# A Minibinder Against a DinB Family Protein, Mutation by Mutation

The target is a DinB family protein from Terrabacteria group bacterium ANGP1.

Target sequence: MGRMAQEQHWDGGRSTKGAGGRMDARTFVTYMLGVSHDRLREAVDGVSETDARRVLAGRLTPIIWQVGHLALVDGIYVRRAGGDSPVPARYAELFKQGSGGEQDYPPLPEVWNVFGTTHRALIDRAGGADYQAAVDAPSYKTVGEMLMYSSYHRGYHIGKIMTLRSLLGKAVVR

Starting binder sequence: MLTKKEFKAFFSKFINHFLQGGKEIIDELEKQAENEPIPEIKKVLKDAADDLKKQFKEKFFPDEDQ

Every structure and every binding outcome described here is computed by a model; none has been measured in a laboratory.

## Round 1: A48G

Ala48 sits on the binder's second helix, where its small side chain only grazes target Leu167 and Lys170. The mutation A48G removes that side chain altogether.

The variant comes out behind in the prediction, so the starting design remains the best design so far. Gly48 no longer has a lasting contact with the target. The likely reason is modest: a small apolar contact is gone, and glycine also tends to make a helix more flexible.

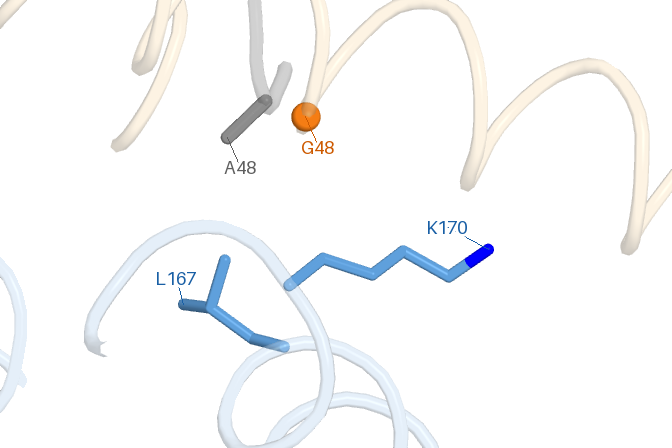
Close-up of A48G, with the old side chain in gray, the new one in orange and target residues Leu167 and Lys170 in blue. Throughout, dashed lines are the polar contacts of just the one model drawn; only those that persist from model to model count as bonds in the text.

## Round 2: F14R, F18H, I25L

All three mutations fall on the binder's first helix. Phe14 lies against target Met32, Ser36, Ser151 and Gly155. Phe18 covers Ile158, Gly159 and Met162, and Ile25 nestles among Leu60, Lys160, Thr163 and Leu164. F14R brings in a long, charged side chain, F18H a smaller and more polar ring, and I25L a differently branched side chain of similar size.

Together they are predicted to weaken binding by a wide margin, and the best design so far is unchanged. The model gives no reliable placement for this variant, so its new contacts can't be described. Putting charge and polarity where two phenylalanines met a largely apolar surface probably hurts, but the trio can't be separated into individual effects.

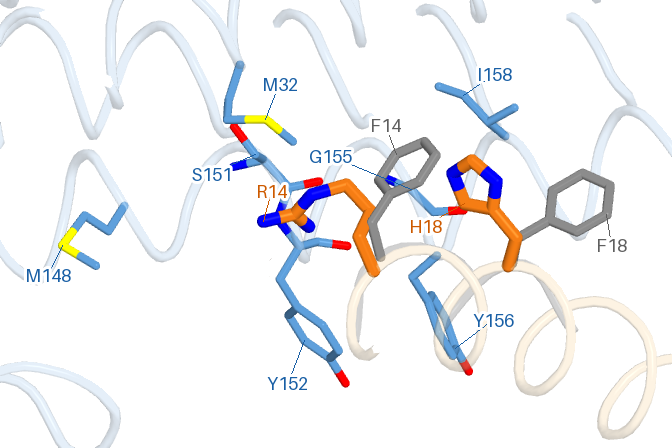
Close-up of F18H and F14R, with target residues Met32, Met148, Ser151, Tyr152, Gly155, Tyr156 and Ile158.

## Round 3: M1E, F10D, F14L

Met1, in the loop ahead of the first helix, rests on target Arg22 and Asp24. Phe10 sits on Phe28 and Met148, and Phe14 again covers Met32, Ser36, Ser151 and Gly155. M1E and F10D each introduce a negative charge, while F14L keeps an apolar side chain but gives up the aromatic ring.

This combination comes out behind in the prediction, and nothing is carried forward. Once more the variant has no trustworthy pose. F10D is a plausible contributor, since an acid is a poor partner for Phe28 and Met148, but the other two mutations may share the blame.

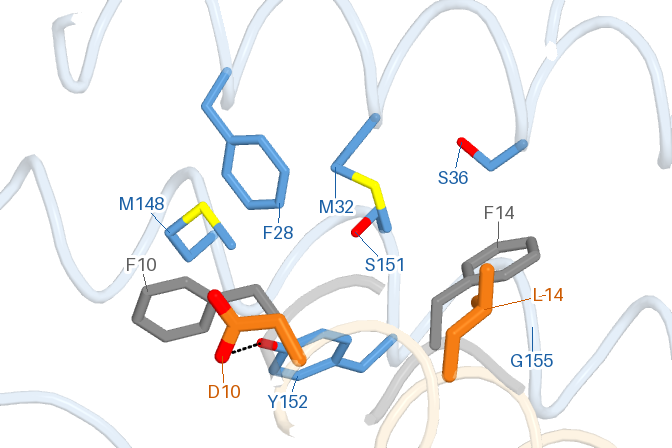
Close-up of F14L and F10D, with target residues Phe28, Met32, Ser36, Met148, Ser151, Tyr152 and Gly155.

## Round 4: K13I

Lys13, on the first helix, lies along target Tyr152. K13I trades its long, positively charged side chain for a compact, apolar one.

In the prediction the two designs come out level, and the best design so far keeps Lys13. Ile13 still rests on Tyr152. Elsewhere, Lys4 now touches Trp10, and the side chains of His17 and Gln32 hydrogen-bond to the backbone of Tyr152 and Ala57. Both versions of residue 13 can offer carbon surface to the tyrosine ring, which may be why the charge matters little here.

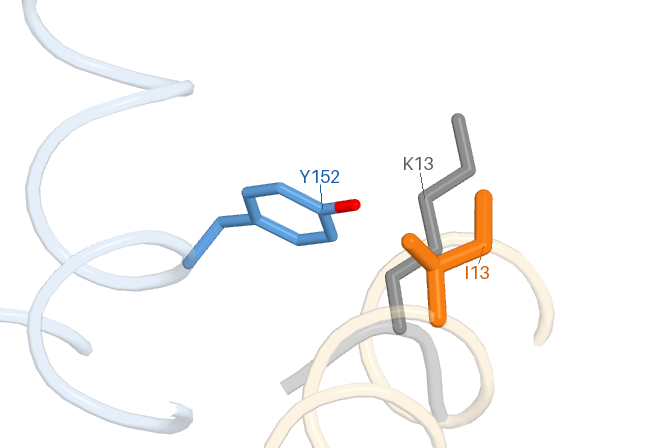
Close-up of K13I, with target residue Tyr152.

## Round 5: F11L, H17I, G22T

These three mutations are also on the first helix. Phe11 packs against target Met32, and His17 lies over Tyr152 and Tyr156. Gly22 passes close to Gly159, Lys160 and Thr163 with only light contact. F11L shrinks an aromatic side chain, H17I replaces a polar ring with an apolar branch, and G22T adds bulk where there was none.

The variant falls far behind in the prediction, and the best design so far stands. No dependable pose is available to show what the new residues touch. Crowding from Thr22 is one possible cause, but this round can't distinguish it from the effects of F11L or H17I.

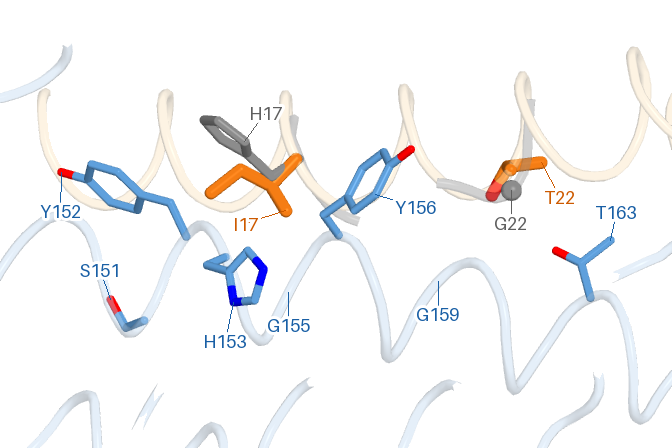
Close-up of H17I and G22T, the variant laid onto the earlier design's pose, with target residues Ser151, Tyr152, His153, Gly155, Tyr156, Gly159 and Thr163.

## Round 6: A48V

Position 48 returns, this time growing instead of shrinking. In the best design so far, Ala48 still only brushes target Leu167 and Lys170, and A48V gives it a larger, branched apolar side chain.

A48V is predicted to weaken binding, so alanine stays. Val48 does make a firmer contact with Lys170, but nearby Leu52 loses its contact with Thr163. The extra bulk may disturb its neighborhood more than it helps. In this version of the binder, both the smaller and the larger replacement for Ala48 come out behind.

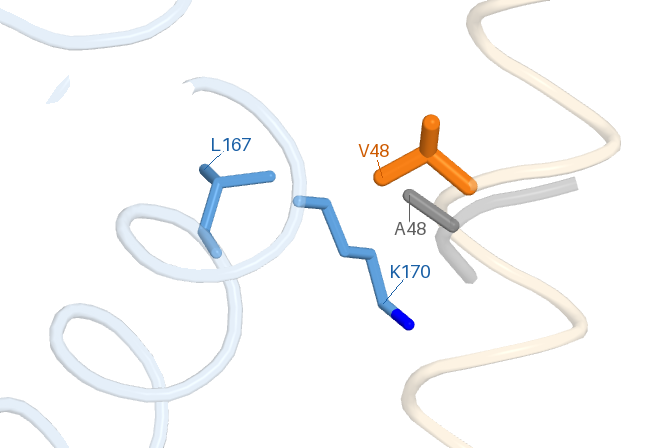
Close-up of A48V, with target residues Leu167 and Lys170.

## Round 7: T3H, G21V, G22N

Thr3, in the opening loop, lightly touches target Arg22. Gly21 and Gly22, on the first helix, skim past Tyr156, Gly159, Lys160 and Thr163. T3H adds a ring, G21V a branched apolar side chain and G22N a polar one.

The prediction puts this variant far behind, and none of the three mutations is kept. Its pose is too uncertain to read contacts from. Filling both glycine positions could crowd a close approach between binder and target, although T3H is also present and no single mutation can be held responsible.

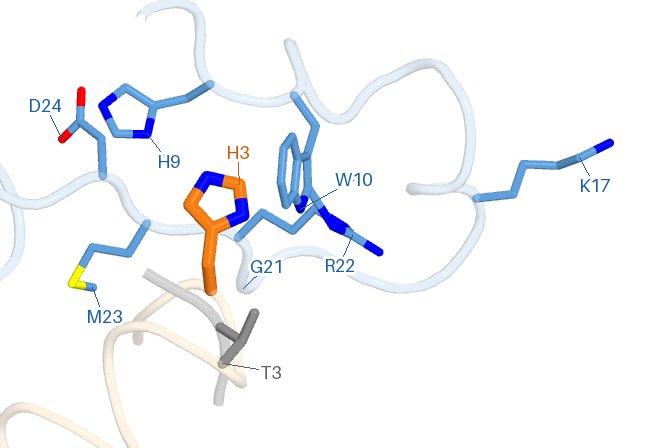
Close-up of T3H, with target residues His9, Trp10, Lys17, Gly21, Arg22, Met23 and Asp24.

## Round 8: F7I

Phe7, near the start of the first helix, packs against target Phe28 and Tyr31. F7I keeps the position apolar but replaces the flat ring with a smaller, branched side chain.

This mutation is predicted to strengthen binding, and F7I is carried forward into a new best design so far. Ile7 holds on to Phe28 and lets go of Tyr31. An apolar side chain evidently still suits Phe28, but the contacts alone don't explain why the smaller one does better.

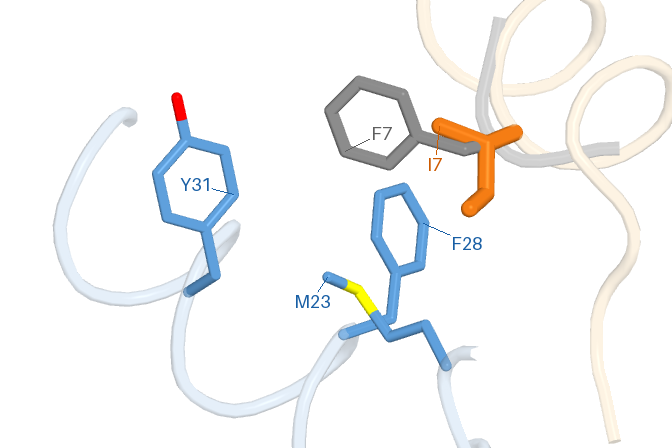
Close-up of F7I, with target residues Met23, Phe28 and Tyr31.

## Round 9: F10R, E28L, A48G

With Ile7 in place, Phe10 packs on target Phe28, Met148 and Tyr152. Glu28, further along the first helix, rests on Leu60, and Ala48 grazes Leu167, Lys170 and Val173. F10R introduces a positive charge, E28L removes a negative one, and A48G again strips the side chain from position 48.

The trio comes out far behind in the prediction, leaving the F7I design as the best so far. Arg10 still reaches Phe28 and Met148, Leu28 still touches Leu60, and Gly48 has no lasting contact. Gln32 moves from Arg59 to Ala57. A charged side chain is probably a poorer match than phenylalanine for Phe28 and Met148, but the share owed to each mutation remains open.

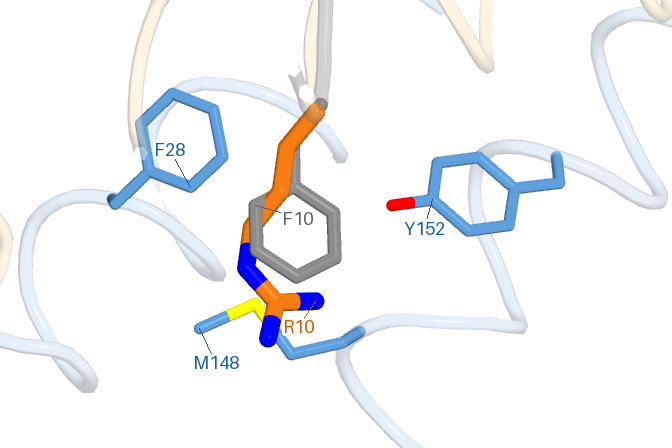
Close-up of F10R, with target residues Phe28, Met148 and Tyr152.

## Round 10: K5E, N35L, A48G

Lys5, on the first helix, and Asn35, at the start of the second, have no lasting contact with the target. Ala48 grazes Leu167, Lys170 and Val173. K5E reverses a charge, N35L turns a polar side chain apolar, and A48G appears in new company.

The combination comes out ahead in the prediction, and all three mutations are carried forward. Glu5 and Leu35 still don't touch the target, while Gly48 lightly meets Val172. These contacts don't account for the gain. A48G came out behind when tested alone in the starting design, so the benefit may come from its partners or from the changed background; the credit belongs to the set.

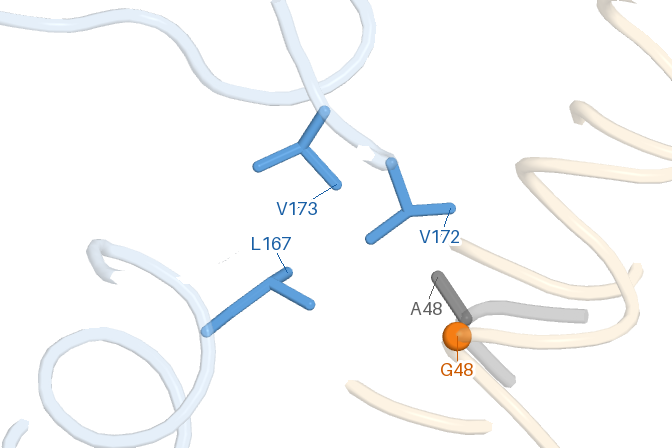
Close-up of A48G, with target residues Leu167, Val172 and Val173.

## Round 11: E28L

In the best design so far, Glu28 lies against target Arg59 and Leu60 and forms a salt bridge with Arg59. E28L, now on its own, replaces the acid with an apolar side chain of similar size.

Binding is predicted to weaken greatly, and Glu28 stays. Leu28 keeps Leu60 but has lost the salt bridge, and Glu24 no longer packs on Tyr156. The likeliest reason is charge: leucine can't pair with the positive Arg59.

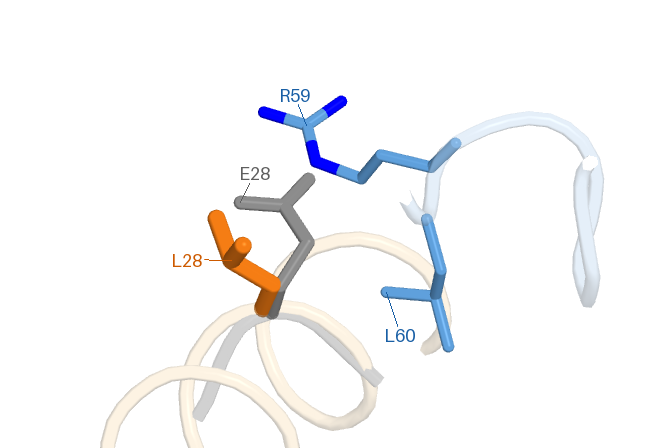
Close-up of E28L, with target residues Arg59 and Leu60.

## Round 12: G21A

Gly21 passes close to target Tyr156, Gly159 and Lys160. G21A adds just one methyl group, the smallest side chain a glycine can gain.

Even so, the variant comes out far behind in the prediction, and the glycine is retained. The model offers no reliable pose for it. A tight fit at this point on the helix would explain the result, and would also agree with the poor showing of the set containing G21V.

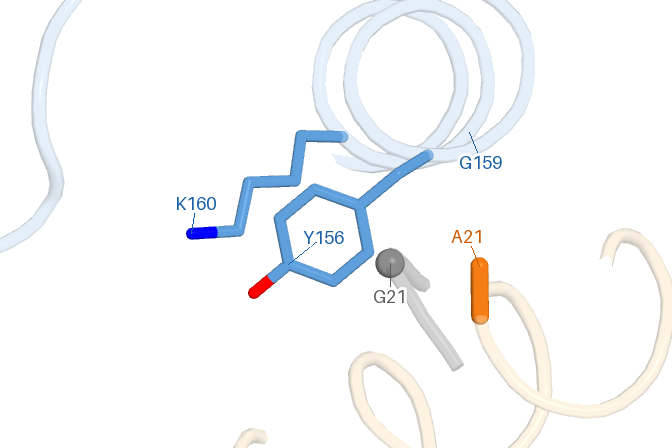
Close-up of G21A, with target residues Tyr156, Gly159 and Lys160.

## Round 13: F10R, E28L, E36D

Phe10 now packs on target Phe28, Met32, Met148, Ser151 and Tyr152, and Glu28 keeps its salt bridge with Arg59. Glu36, near the start of the second helix, has no lasting contact. F10R and E28L return together, joined by E36D, which shortens an acidic side chain without changing its charge.

This set is predicted to weaken binding severely, and the best design so far is unchanged. No confident placement is available for the new side chains. E28L is already costly by itself in this same design, so losing the charge pair with Arg59 probably matters here too; the effects of F10R and E36D stay hidden.

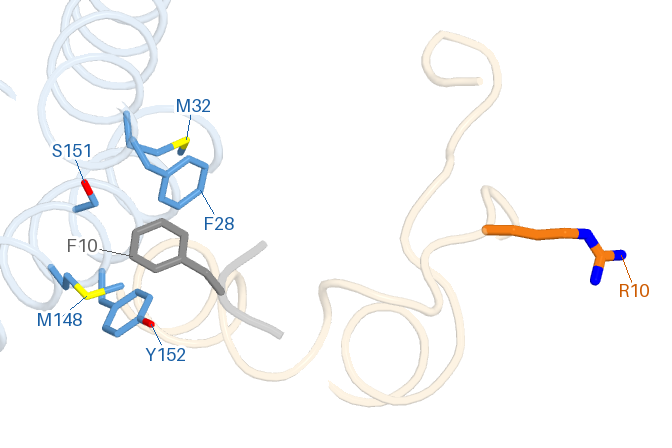
Close-up of F10R, the variant laid onto the earlier design's pose, with target residues Phe28, Met32, Met148, Ser151 and Tyr152.

## Round 14: E24A

Glu24, on the first helix, hydrogen-bonds to target Tyr156, packs against it, and forms a salt bridge with Lys160. E24A cuts this side chain back to a methyl group.

The prediction shows hardly any difference, and the best design so far keeps Glu24. Ala24 merely brushes Tyr156 and Lys160. Val44 gains contact with Ala171, while Leu52 loses Ser166. The polar interactions of Glu24 seem to add little overall, perhaps because they lie where water can compete for them.

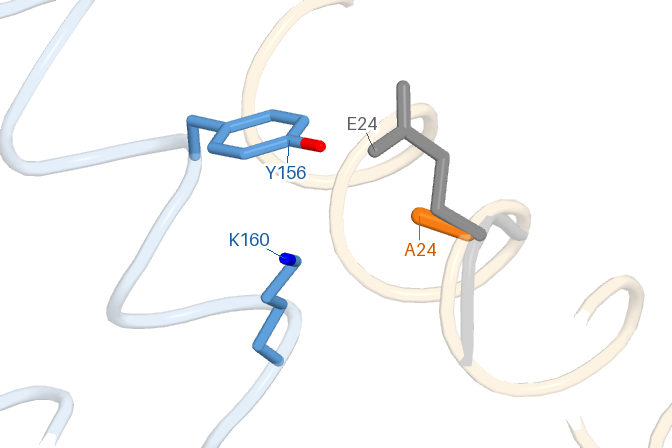
Close-up of E24A, with target residues Tyr156 and Lys160.

## Round 15: F11L

Phe11 packs on target Phe28 and Met32. F11L, seen earlier as part of a set, is now tested alone and exchanges the ring for a smaller apolar side chain.

The outcome is a near tie, and phenylalanine stays. Leu11 keeps Met32 but not Phe28, and Phe14 loses its contact with Ser36. Either apolar side chain appears to satisfy Met32. F11L is therefore an unlikely main cause of the earlier set's poor result, though the background has changed since then.

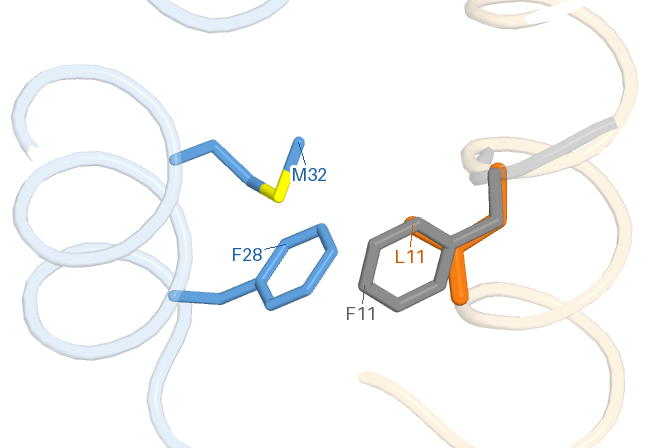
Close-up of F11L, with target residues Phe28 and Met32.

## Round 16: E36D

Glu36 still has no lasting contact with the target. E36D, previously grouped with F10R and E28L, now stands alone.

It comes out far ahead in the prediction and is carried forward. Asp36 doesn't touch the target either, but the whole pose shifts. Phe18 gains Gly155, Ile25 packs on Leu60, and the Gln32 side chain hydrogen-bonds to the backbone of Ala57. In exchange, Leu2 loses Met148, and Phe10 loses Met32 and Ser151. The effect must be indirect, and these mixed changes don't explain its size.

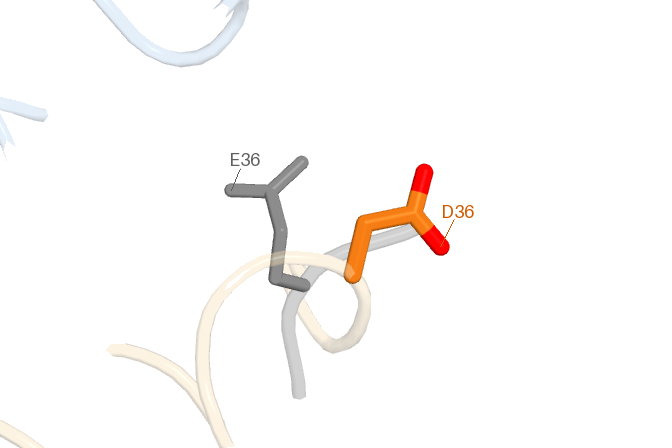
Close-up of E36D, the old binder laid onto the new pose, with no target residue close enough to be drawn.

## The final design

The best design overall carries K5E, F7I, N35L, E36D and A48G, and is predicted to bind far more strongly than the starting design.

Final binder sequence: MLTKEEIKAFFSKFINHFLQGGKEIIDELEKQAELDPIPEIKKVLKDGADDLKKQFKEKFFPDEDQ

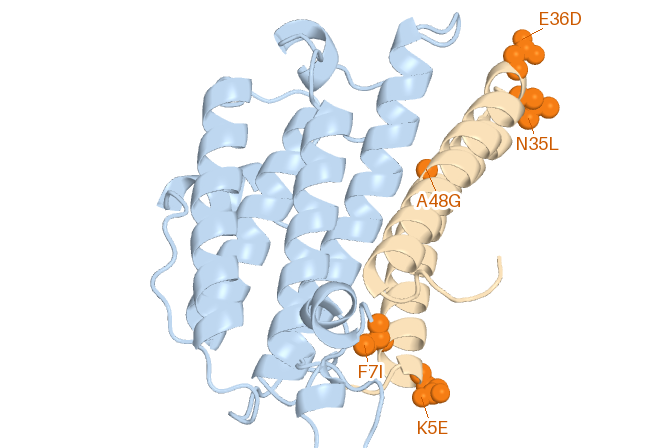
The whole final complex, with the target in pale blue, the binder in pale orange and the side chains that differ from the start as orange spheres.

## What this target wants from a binder

The predictions favor a first helix with an apolar face. Positions 7, 10, 11, 14, 18 and 25 meet a surface built around target Phe28, Met32, Met148, Gly155, Ile158 and Leu164. Size is negotiable at some of them: isoleucine comes out ahead at 7, and leucine is level with phenylalanine at 11. At 10 and 14, every set that replaces phenylalanine comes out behind, whether or not the newcomer is charged, but neither position is tested alone. Keeping phenylalanine there is the cautious reading.

Position 28 calls for an acid to pair with Arg59, and its loss is costly even in isolation. Not every charge pair carries such weight: Glu24 can become alanine with little predicted change, and position 13 accepts lysine or isoleucine.

Position 21 should stay glycine, since even alanine is predicted to be very costly. Position 22 probably should too, though it changes only in sets. Position 48 favors a small residue: valine comes out behind, while glycine falls behind alone in the starting design yet belongs to a later set that comes out ahead.

Finally, residues that never touch the target can still matter. E36D shows this most clearly, and K5E and N35L may do the same. What the predictions warn against is charge on the apolar face, bulk at the glycines, and losing the acid opposite Arg59.